# Designing a minibinder for a Gimesia pentapeptide repeat protein

The target is a pentapeptide repeat-containing protein from Gimesia.

Target sequence: MLIAACFPDLQNGNIASISDILRETRMAIPEHEAVVRQGAKSLSLWRMSHPQVKLNLKEADLSGLDLYKIRLRKADLRDANLFRTNLSCADLSEADLSGANLCDADLMCTNLSGANLTGADFSNANLIETDFSWADLSDGNLENAILKNINLNHAIGVDLSTITVDAVAENKTEPPVLRQK

Starting binder: SKEEIMENLAEAMEILGRTQPREARAAREVRRARGGSRRARRRAERSLAKKRRRVKRVLILIMLLMMQLMQQ

Computed backbone of the complex, before any changes:
């Protein structure tokens, strides 16, 4: 009964199903988390000997770190704690950030294109010049986030009626305000 | 194999050892948030609920692996 509620596929006693559940239960790989905690330079050096490794940072505690310009493209950051983290100018394109805590994070000029941001918390985040193109923002929290010059092309799950006119207007290709009225 | 089950069990036990302190921290954050804003309370409560679900899933996985081992 309890097993069926938590793991419906496992009712058949399938060993492959248990292995699948363990794989989904895994957290950040300690080596990956350690090198990311050391910052962008350390990660770049580490990648020289690990060029094709996809980073597993699931549920990692990366809060308060300075990750300026870090390259986390396609990383698994599901449910990661990025509270008050400096991610300005980082590349998080195509990363899985579903459920991540990005409250108070600095994401200025950050590439989040194609990212899974489902249920992510961006409250109070700095999102100036953040690229959300093709991202999934469903069930996300943008309360009190600073939204200026953001790219929402092909983004989904954003309620445009809750975004201020200034934030949306500055994401257009139209010339600056100095144009004639 | 018995060896594979033992390795999976050891890994699940390590995951539990990493998740339980995070759940305990989330519970403390809920208690601290009781004097705070509604938004802070809701954020802390959602975080705790997530951590509790994860601990529960890990515990069930450990139980299943132990049962699998006993069938060897």
């Amino acid at each position: 009964m309890l097993i069926a509620a938590c793991f419906p596929d496992l009712q058949n006693g399938n060993i492959a199903s248990i292995s699948d559940i363990l794989r989904e239960t895994r957290m950040a790989i300690p080596e990956h988390e350690a090198v990311v905690r050391q910052g962008a330079k350390s990660l770049s050096l580490w990648r020289m000997s690990h060029p094709q490794v996809k980073l597993n940072l699931k549920e990692a505690d990366l809060s308060g770190l300075d990750l300026y310009k870090i390259r986390l493209r396609k990383a698994d950051l599901r449910d990661a704690n990025l509270f008050r983290t400096n991610l300005s100018c980082a590349d998080l394109s195509e990363a899985d950030l579903s459920g991540a805590n990005l409250c108070d994070a600095d994401l200025m000029c950050t590439n989040l294109s194609g990212a899974n941001l489902t249920g992510a918390d961006f409250s109070n985040a700095n999102l100036i010049e953040t690229d959300f193109s093709w991202a999934d923002l469903s069930d996300g929290n943008l309360e009190n986030a600073i939204l200026k010059n953001i790219n929402l092309n092909h983004a989904i799950g954003v309620d445009l009626s809750t975004i201020t006119v200034d934030a949306v207007a500055e994401n257009k290709t139209e010339p600056p305000v100095l144009r004639q009225k | 194999s018995k060896e594979e089950i033992m390795e999976n069990l050891a890994e699940a036990m390590e995951i539990l050892g990493r998740t339980q302190p995070r759940e305990a921290r989330a519970a403390r954050e809920v208690r601290r948030a009781r004097g705070g804003s509604r938004r802070a309370r809701r954020r802390a409560e959602r975080s705790l609920a997530k951590k509790r679900r994860r601990v529960k899933r890990v515990l069930i996985l450990i139980m299943l692996l132990m049962m699998q081992l006993m069938q060897q």

Every structure and effect on binding here is a computed estimate, not a measurement.

## Mutant 1

Problem: The starting binder has no reliably modelled position on the target. What do R39H, S47E and V58A, all in its second helix, do?

Solution: The mutant is predicted to bind better and becomes the current lead. Binder E47 hydrogen-bonds to target N101, while H39 and A58 graze target E143 and T25, respectively. Any of the three could be responsible.

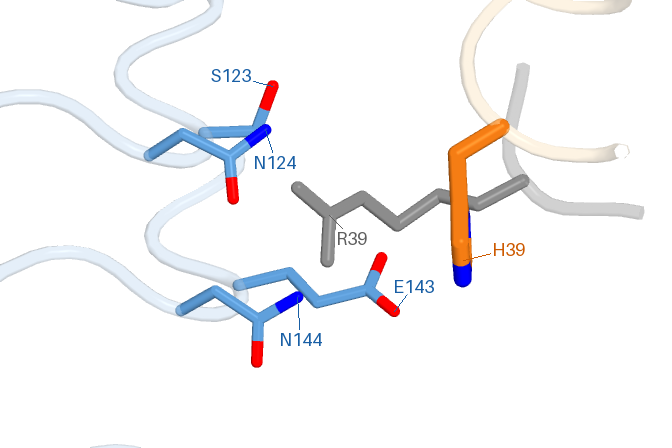
Binder R39H near target S123, N124 and E143, with the old side chain gray, the new one orange and target residues blue. Throughout, dashed lines are the polar contacts of just the one model drawn; only those that persist from model to model count as bonds in the text.

## Mutant 2

Problem: Binder K50 hydrogen-bonds to the backbone of target G99, K56 rests on target C6, and R57 engages target C6 and F7. How do K50N, K56I and R57L fare?

Solution: Predicted binding is worse, and the placement becomes uncertain. Losing three long, positive side chains probably costs hydrogen bonds.

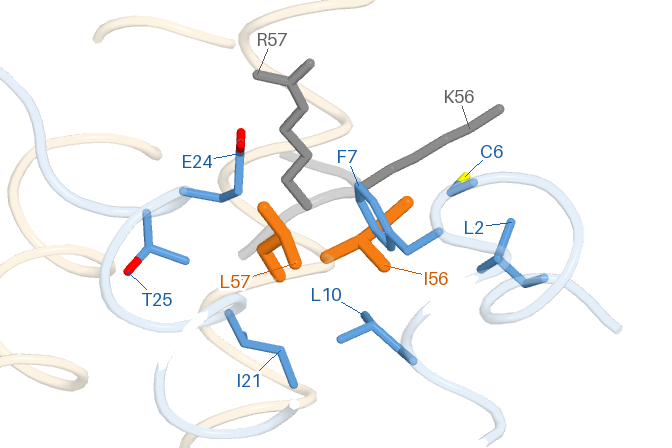
Binder R57L and K56I near target C6 and F7.

## Mutant 3

Problem: Binder N8 lies against target L22, E14 has no lasting contact, and E47 hydrogen-bonds to target N101. What follows from N8E, E14D and E47S?

Solution: This mutant is predicted to bind worse, with no dependable pose. Serine may not reach target N101, and a charge may be unwelcome beside target L22.

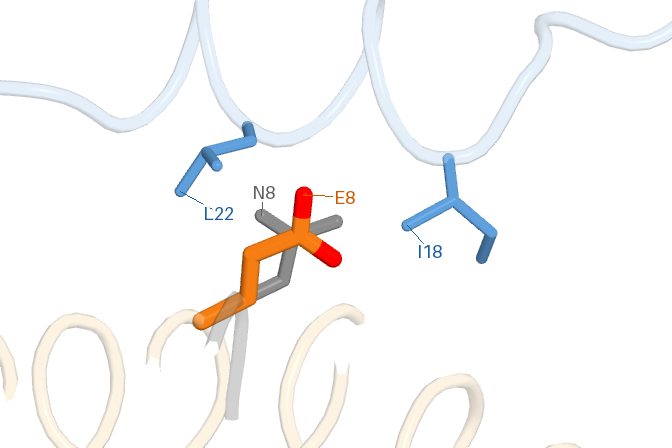
Binder N8E near target I18 and L22.

## Mutant 4

Problem: Binder L61 sits against target I21, L22 and T25, and L64 against target I18. What happens with L61T and L64W?

Solution: The binder is predicted to bind far worse and loses its defined position. Threonine may cover this hydrophobic patch poorly, or tryptophan may crowd it.

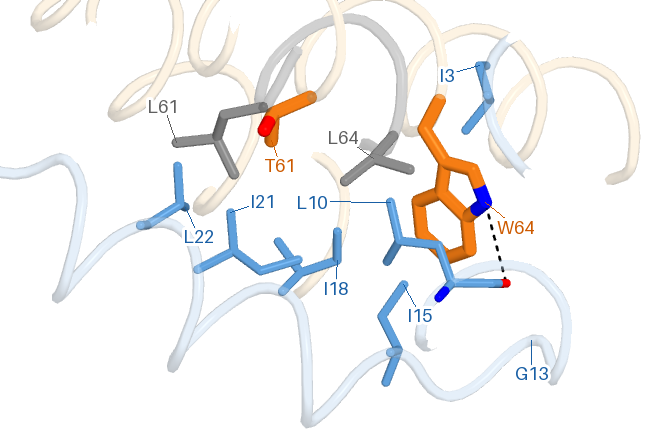
Binder L61T and L64W near target I18, I21 and L22.

## Mutant 5

Problem: Binder R22 touches target M27, pairs with target E33 and hydrogen-bonds to the backbone of target E59. What if R22L joins E47S, facing target N101, and L61E, facing the hydrophobic patch?

Solution: Far worse binding is predicted, without a clear pose. Leucine cannot make arginine's polar bonds, and burying glutamate is probably costly.

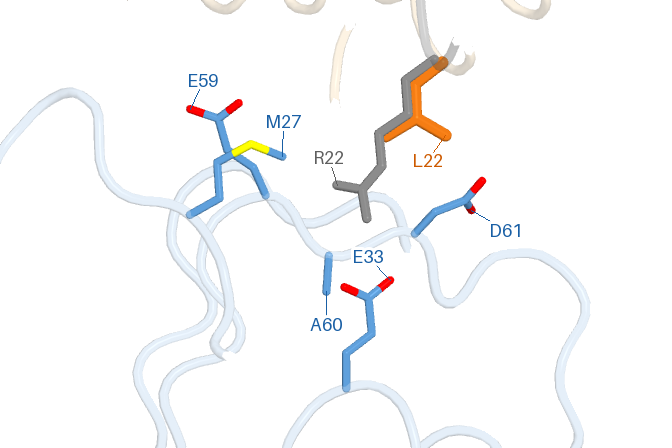
Binder R22L near target M27, E33 and E59.

## Mutant 6

Problem: Binder E11 pairs with target R26, and R43 lies on target F83 and C103. Binder R54 bonds to the backbone of target E24, T25 and R26 and pairs with target E59, close to target K58. How do E11P, R43Y and R54K perform?

Solution: They are predicted to bind worse together, leaving the pose unsettled. Proline removes a salt bridge and may bend the first helix, though its share is unknown.

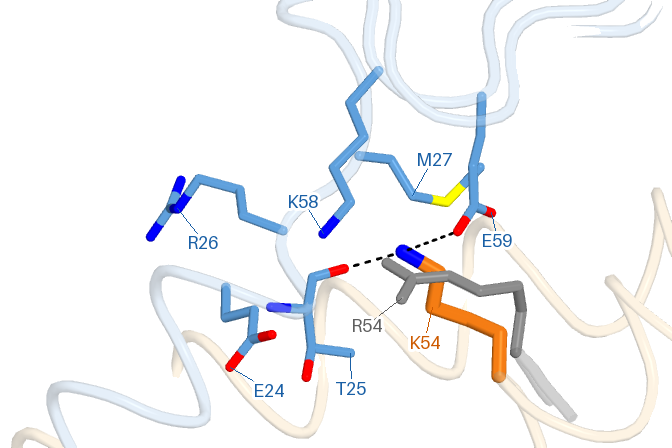
Binder R54K near target T25, K58 and E59.

## Mutant 7

Problem: What does R54S do alone, replacing the binder arginine that holds the target backbone and E59 beside target K58?

Solution: It is predicted to bind better and becomes the current lead. Binder S54 hydrogen-bonds to target E59. Elsewhere, binder H39 gains target C103 and N124, and binder R53 pairs with target D79. A small, neutral residue may relieve repulsion from target K58 and let the helix settle.

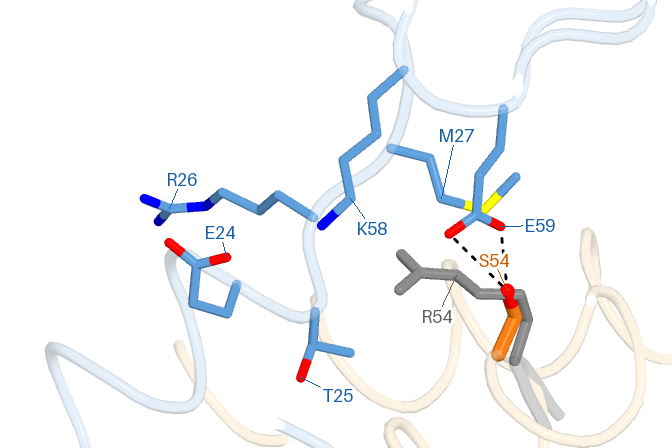
Binder R54S near target T25, K58 and E59.

## Mutant 8

Problem: Binder R18 and T19 both touch target M27, and R18 hydrogen-bonds to the backbone of target A28. What comes of R18P and T19N?

Solution: The pair is predicted to bind far worse, with no reliable placement. Proline probably disrupts the first helix where it meets this target loop.

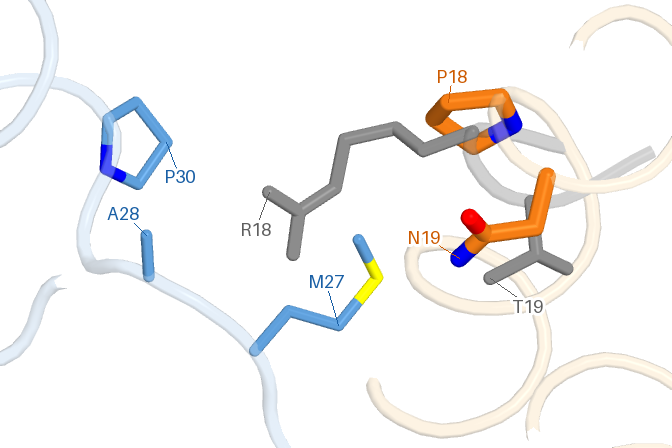
Binder R18P and T19N near target M27 and A28.

## Mutant 9

Problem: Binder N8 touches target L22, R31 has no stable partner, and K51 brushes target E59. What do N8Q, R31E and K51R bring?

Solution: Better binding is predicted, so all three enter the current lead. Binder Q8 keeps target L22, and E31 stays free. Binder R51 hydrogen-bonds to the backbone of target E59 and D79, and R57 gains a salt bridge to target E59. Arginine's extra donors plausibly outweigh losing the contact of binder H39 with target C103 and the hydrogen bond of binder E47 to target N101.

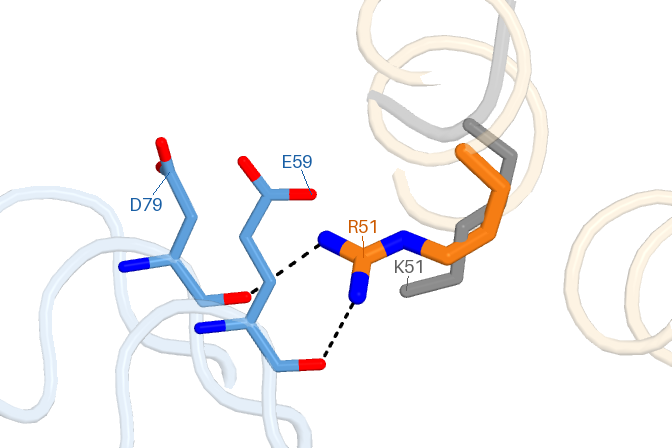
Binder K51R near target E59 and D79.

## Mutant 10

Problem: Binder E11 pairs with target R26, R43 covers target F83 and C103, and A58 skims target T25. How do E11A, R43K and A58L fare?

Solution: The mutant is predicted to bind far worse, and its pose is uncertain. The lost salt bridge, the loss of arginine's flat tip or crowding at target T25 could each contribute.

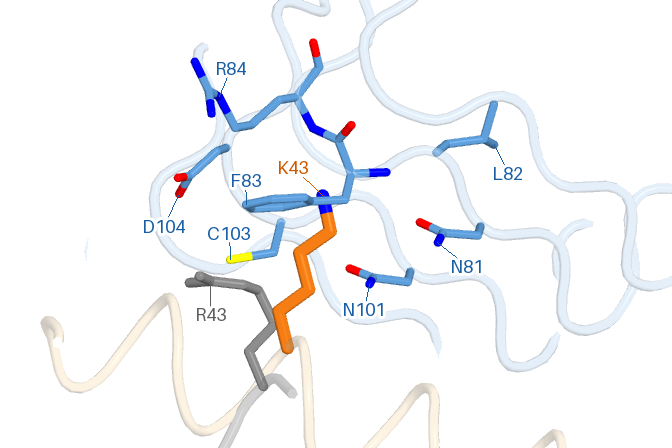
Binder R43K near target F83 and C103.

## Mutant 11

Problem: Binder E11 pairs with target R26, H39 hydrogen-bonds to target N124, and R57 engages target C6, F7, T25 and E59. What about E11L, H39L and R57F?

Solution: Predicted binding is far worse, with no settled placement. None of these hydrophobic side chains can replace the polar bonds, a likely cause.

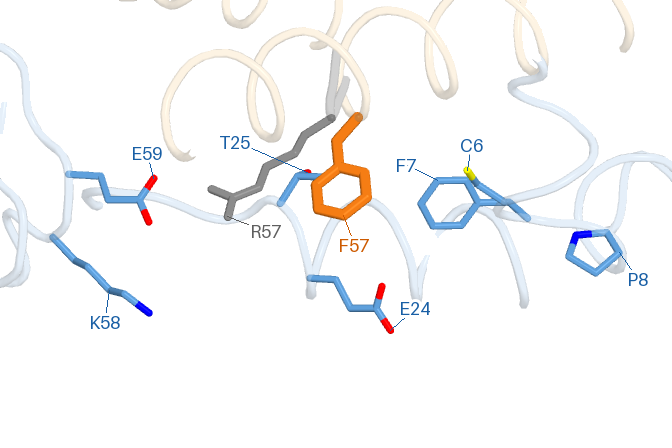
Binder R57F near target C6, F7 and E59.

## Mutant 12

Problem: Binder R53 grazes target A5, C6 and D79, A58 grazes target T25, and L61 fills the patch around target L22. What results from R53I, A58V and L61M?

Solution: The combination is predicted to bind far worse and lacks a dependable pose. As with A58L, extra bulk at binder position 58 may hold the helix away, but neither mutant isolates this.

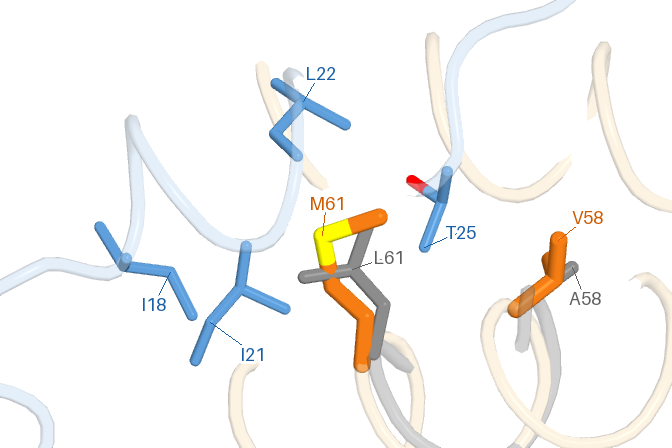
Binder L61M and A58V near target I21, L22 and T25.

## Mutant 13

Problem: Binder Q8 rests on target L22. What does Q8F do?

Solution: Phenylalanine is predicted to bind worse. It still touches target L22, but binder L64 loses target I18, suggesting that the ring disturbs neighboring packing.

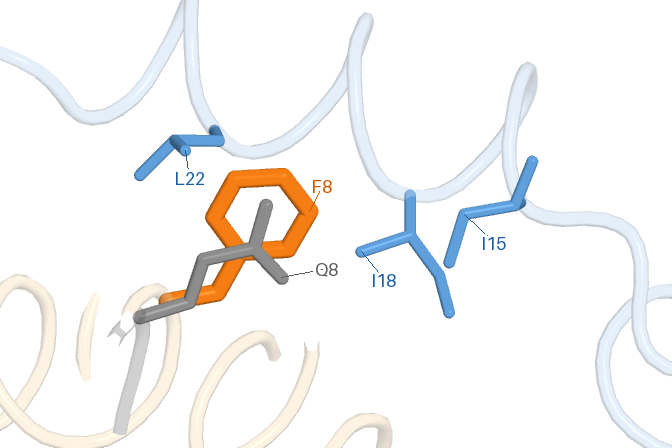
Binder Q8F near target I18 and L22.

## Mutant 14

Problem: Binder R25 forms a salt bridge with target D61, and R43 lies on target F83 and C103. How do R25H and R43Y compare?

Solution: The prediction is worse binding. Binder H25 finds no lasting partner, while Y43 keeps target F83 and trades C103 for N101. The missing salt bridge may explain part of the loss.

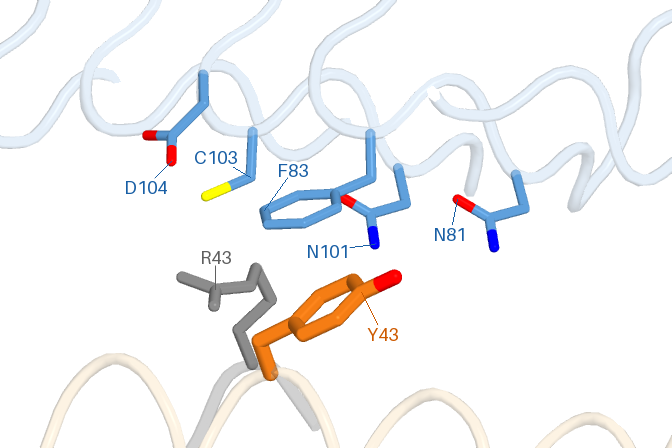
Binder R43Y near target F83, N101 and C103.

## Mutant 15

Problem: Binder R43 covers target F83 and C103, while L65 just reaches target I18. What follows from R43F and L65M?

Solution: This mutant is predicted to bind far worse. Yet binder F43 touches target F83, N101 and D121, and M65 packs against target I18. Contacts alone do not explain the drop, though arginine may better suit the nearby target aspartates.

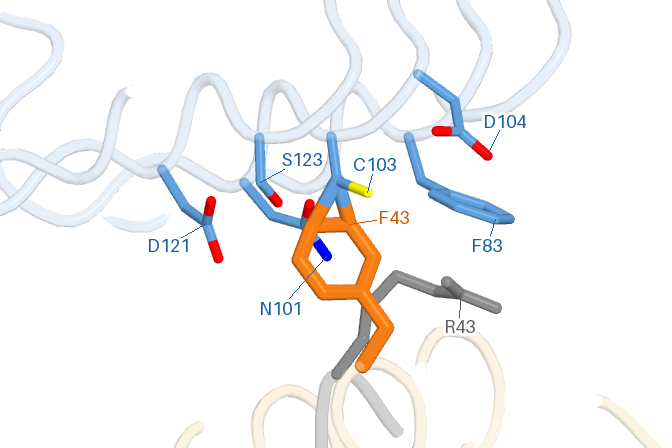
Binder R43F near target F83, N101 and D121.

## Mutant 16

Problem: Binder A44 has no steady partner, I60 meets target L2, C6 and F7, and Q68 brushes target I18. What do A44T, I60V and Q68E do?

Solution: Together they are predicted to bind better, giving the current lead. Binder T44 stays free, V60 keeps target L2 and F7, and E68 meets target I18 as binder L64 leaves it. Binder H39 packs against target N124. These shifts single out no cause.

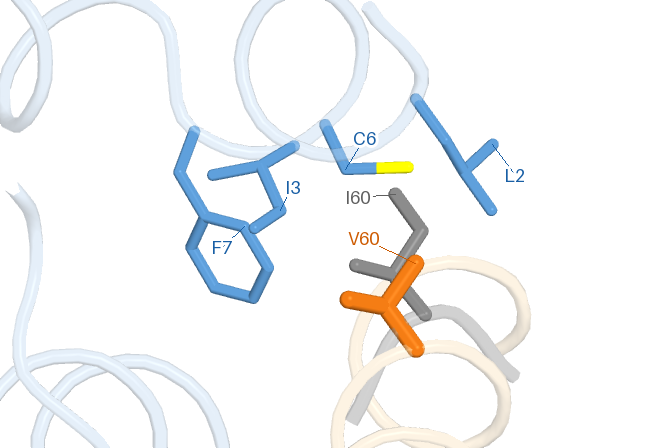
Binder I60V near target L2, C6 and F7.

## Mutant 17

Problem: Binder A40 makes no lasting contact, and K56 lies against target C6. What happens with A40D and K56M?

Solution: Predicted binding is better, and the current lead takes both. Binder M56 moves to target L2, while D40 stays free. Binder H39 gains target S123, and E11 stops packing against target R26 but keeps the salt bridge. Methionine plausibly suits this nonpolar surface better than lysine.

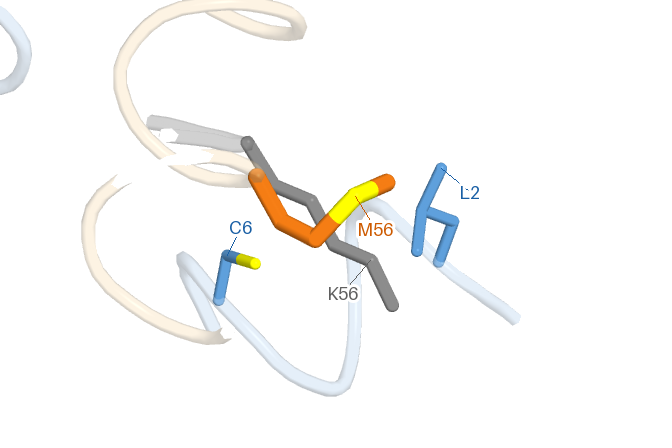
Binder K56M near target L2 and C6.

## Mutant 18

Problem: Binder E14 has no steady target partner. What does E14D do alone?

Solution: It is predicted to bind about the same, so the current lead stays. Aspartate also finds no partner, hinting that N8E or E47S caused mutant 3's loss.

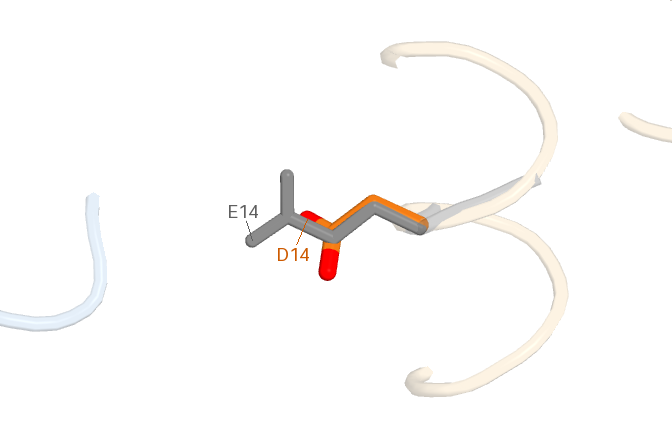
Binder E14D, with no target residue close enough to draw.

## What the target wants

Mutant 17 is the best design overall, predicted to bind far better than the start, with a confidently modelled interface.

Its sequence: SKEEIMEQLAEAMEILGRTQPREARAAREVERARGGSRHDRRRTERELAKRRRSVMRALVLIMLLMMELMQQ

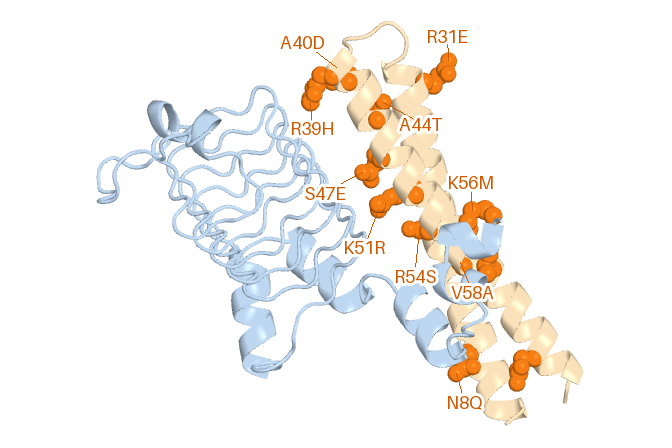
The final complex, with the target pale blue, the binder pale orange and side chains that differ from the start as orange spheres.

The predictions favor modest hydrophobic side chains against the target's N-terminal region: binder M56 and V60 at target L2, L61 at target I21 and L22, and L65 at target I18. Binder I15, R18 and T19 cover the target stretch from T25 to A28.

They also favor complementary charges. Binder R22, R25, R57 and R38 pair with target E33, D61, E59 and E143, respectively, R42 and R46 with target D121, and E11 with target R26. Binder H39, E47, K50, R51 and S54 supply hydrogen bonds, and R43 covers target F83.

The clearest preferences, from single mutations, are serine over arginine at binder position 54 and glutamine over phenylalanine at 8. Combined mutations argue more tentatively against prolines in the first helix, bulk at 58, polar residues at 61 and replacing the arginines at 43 or 57.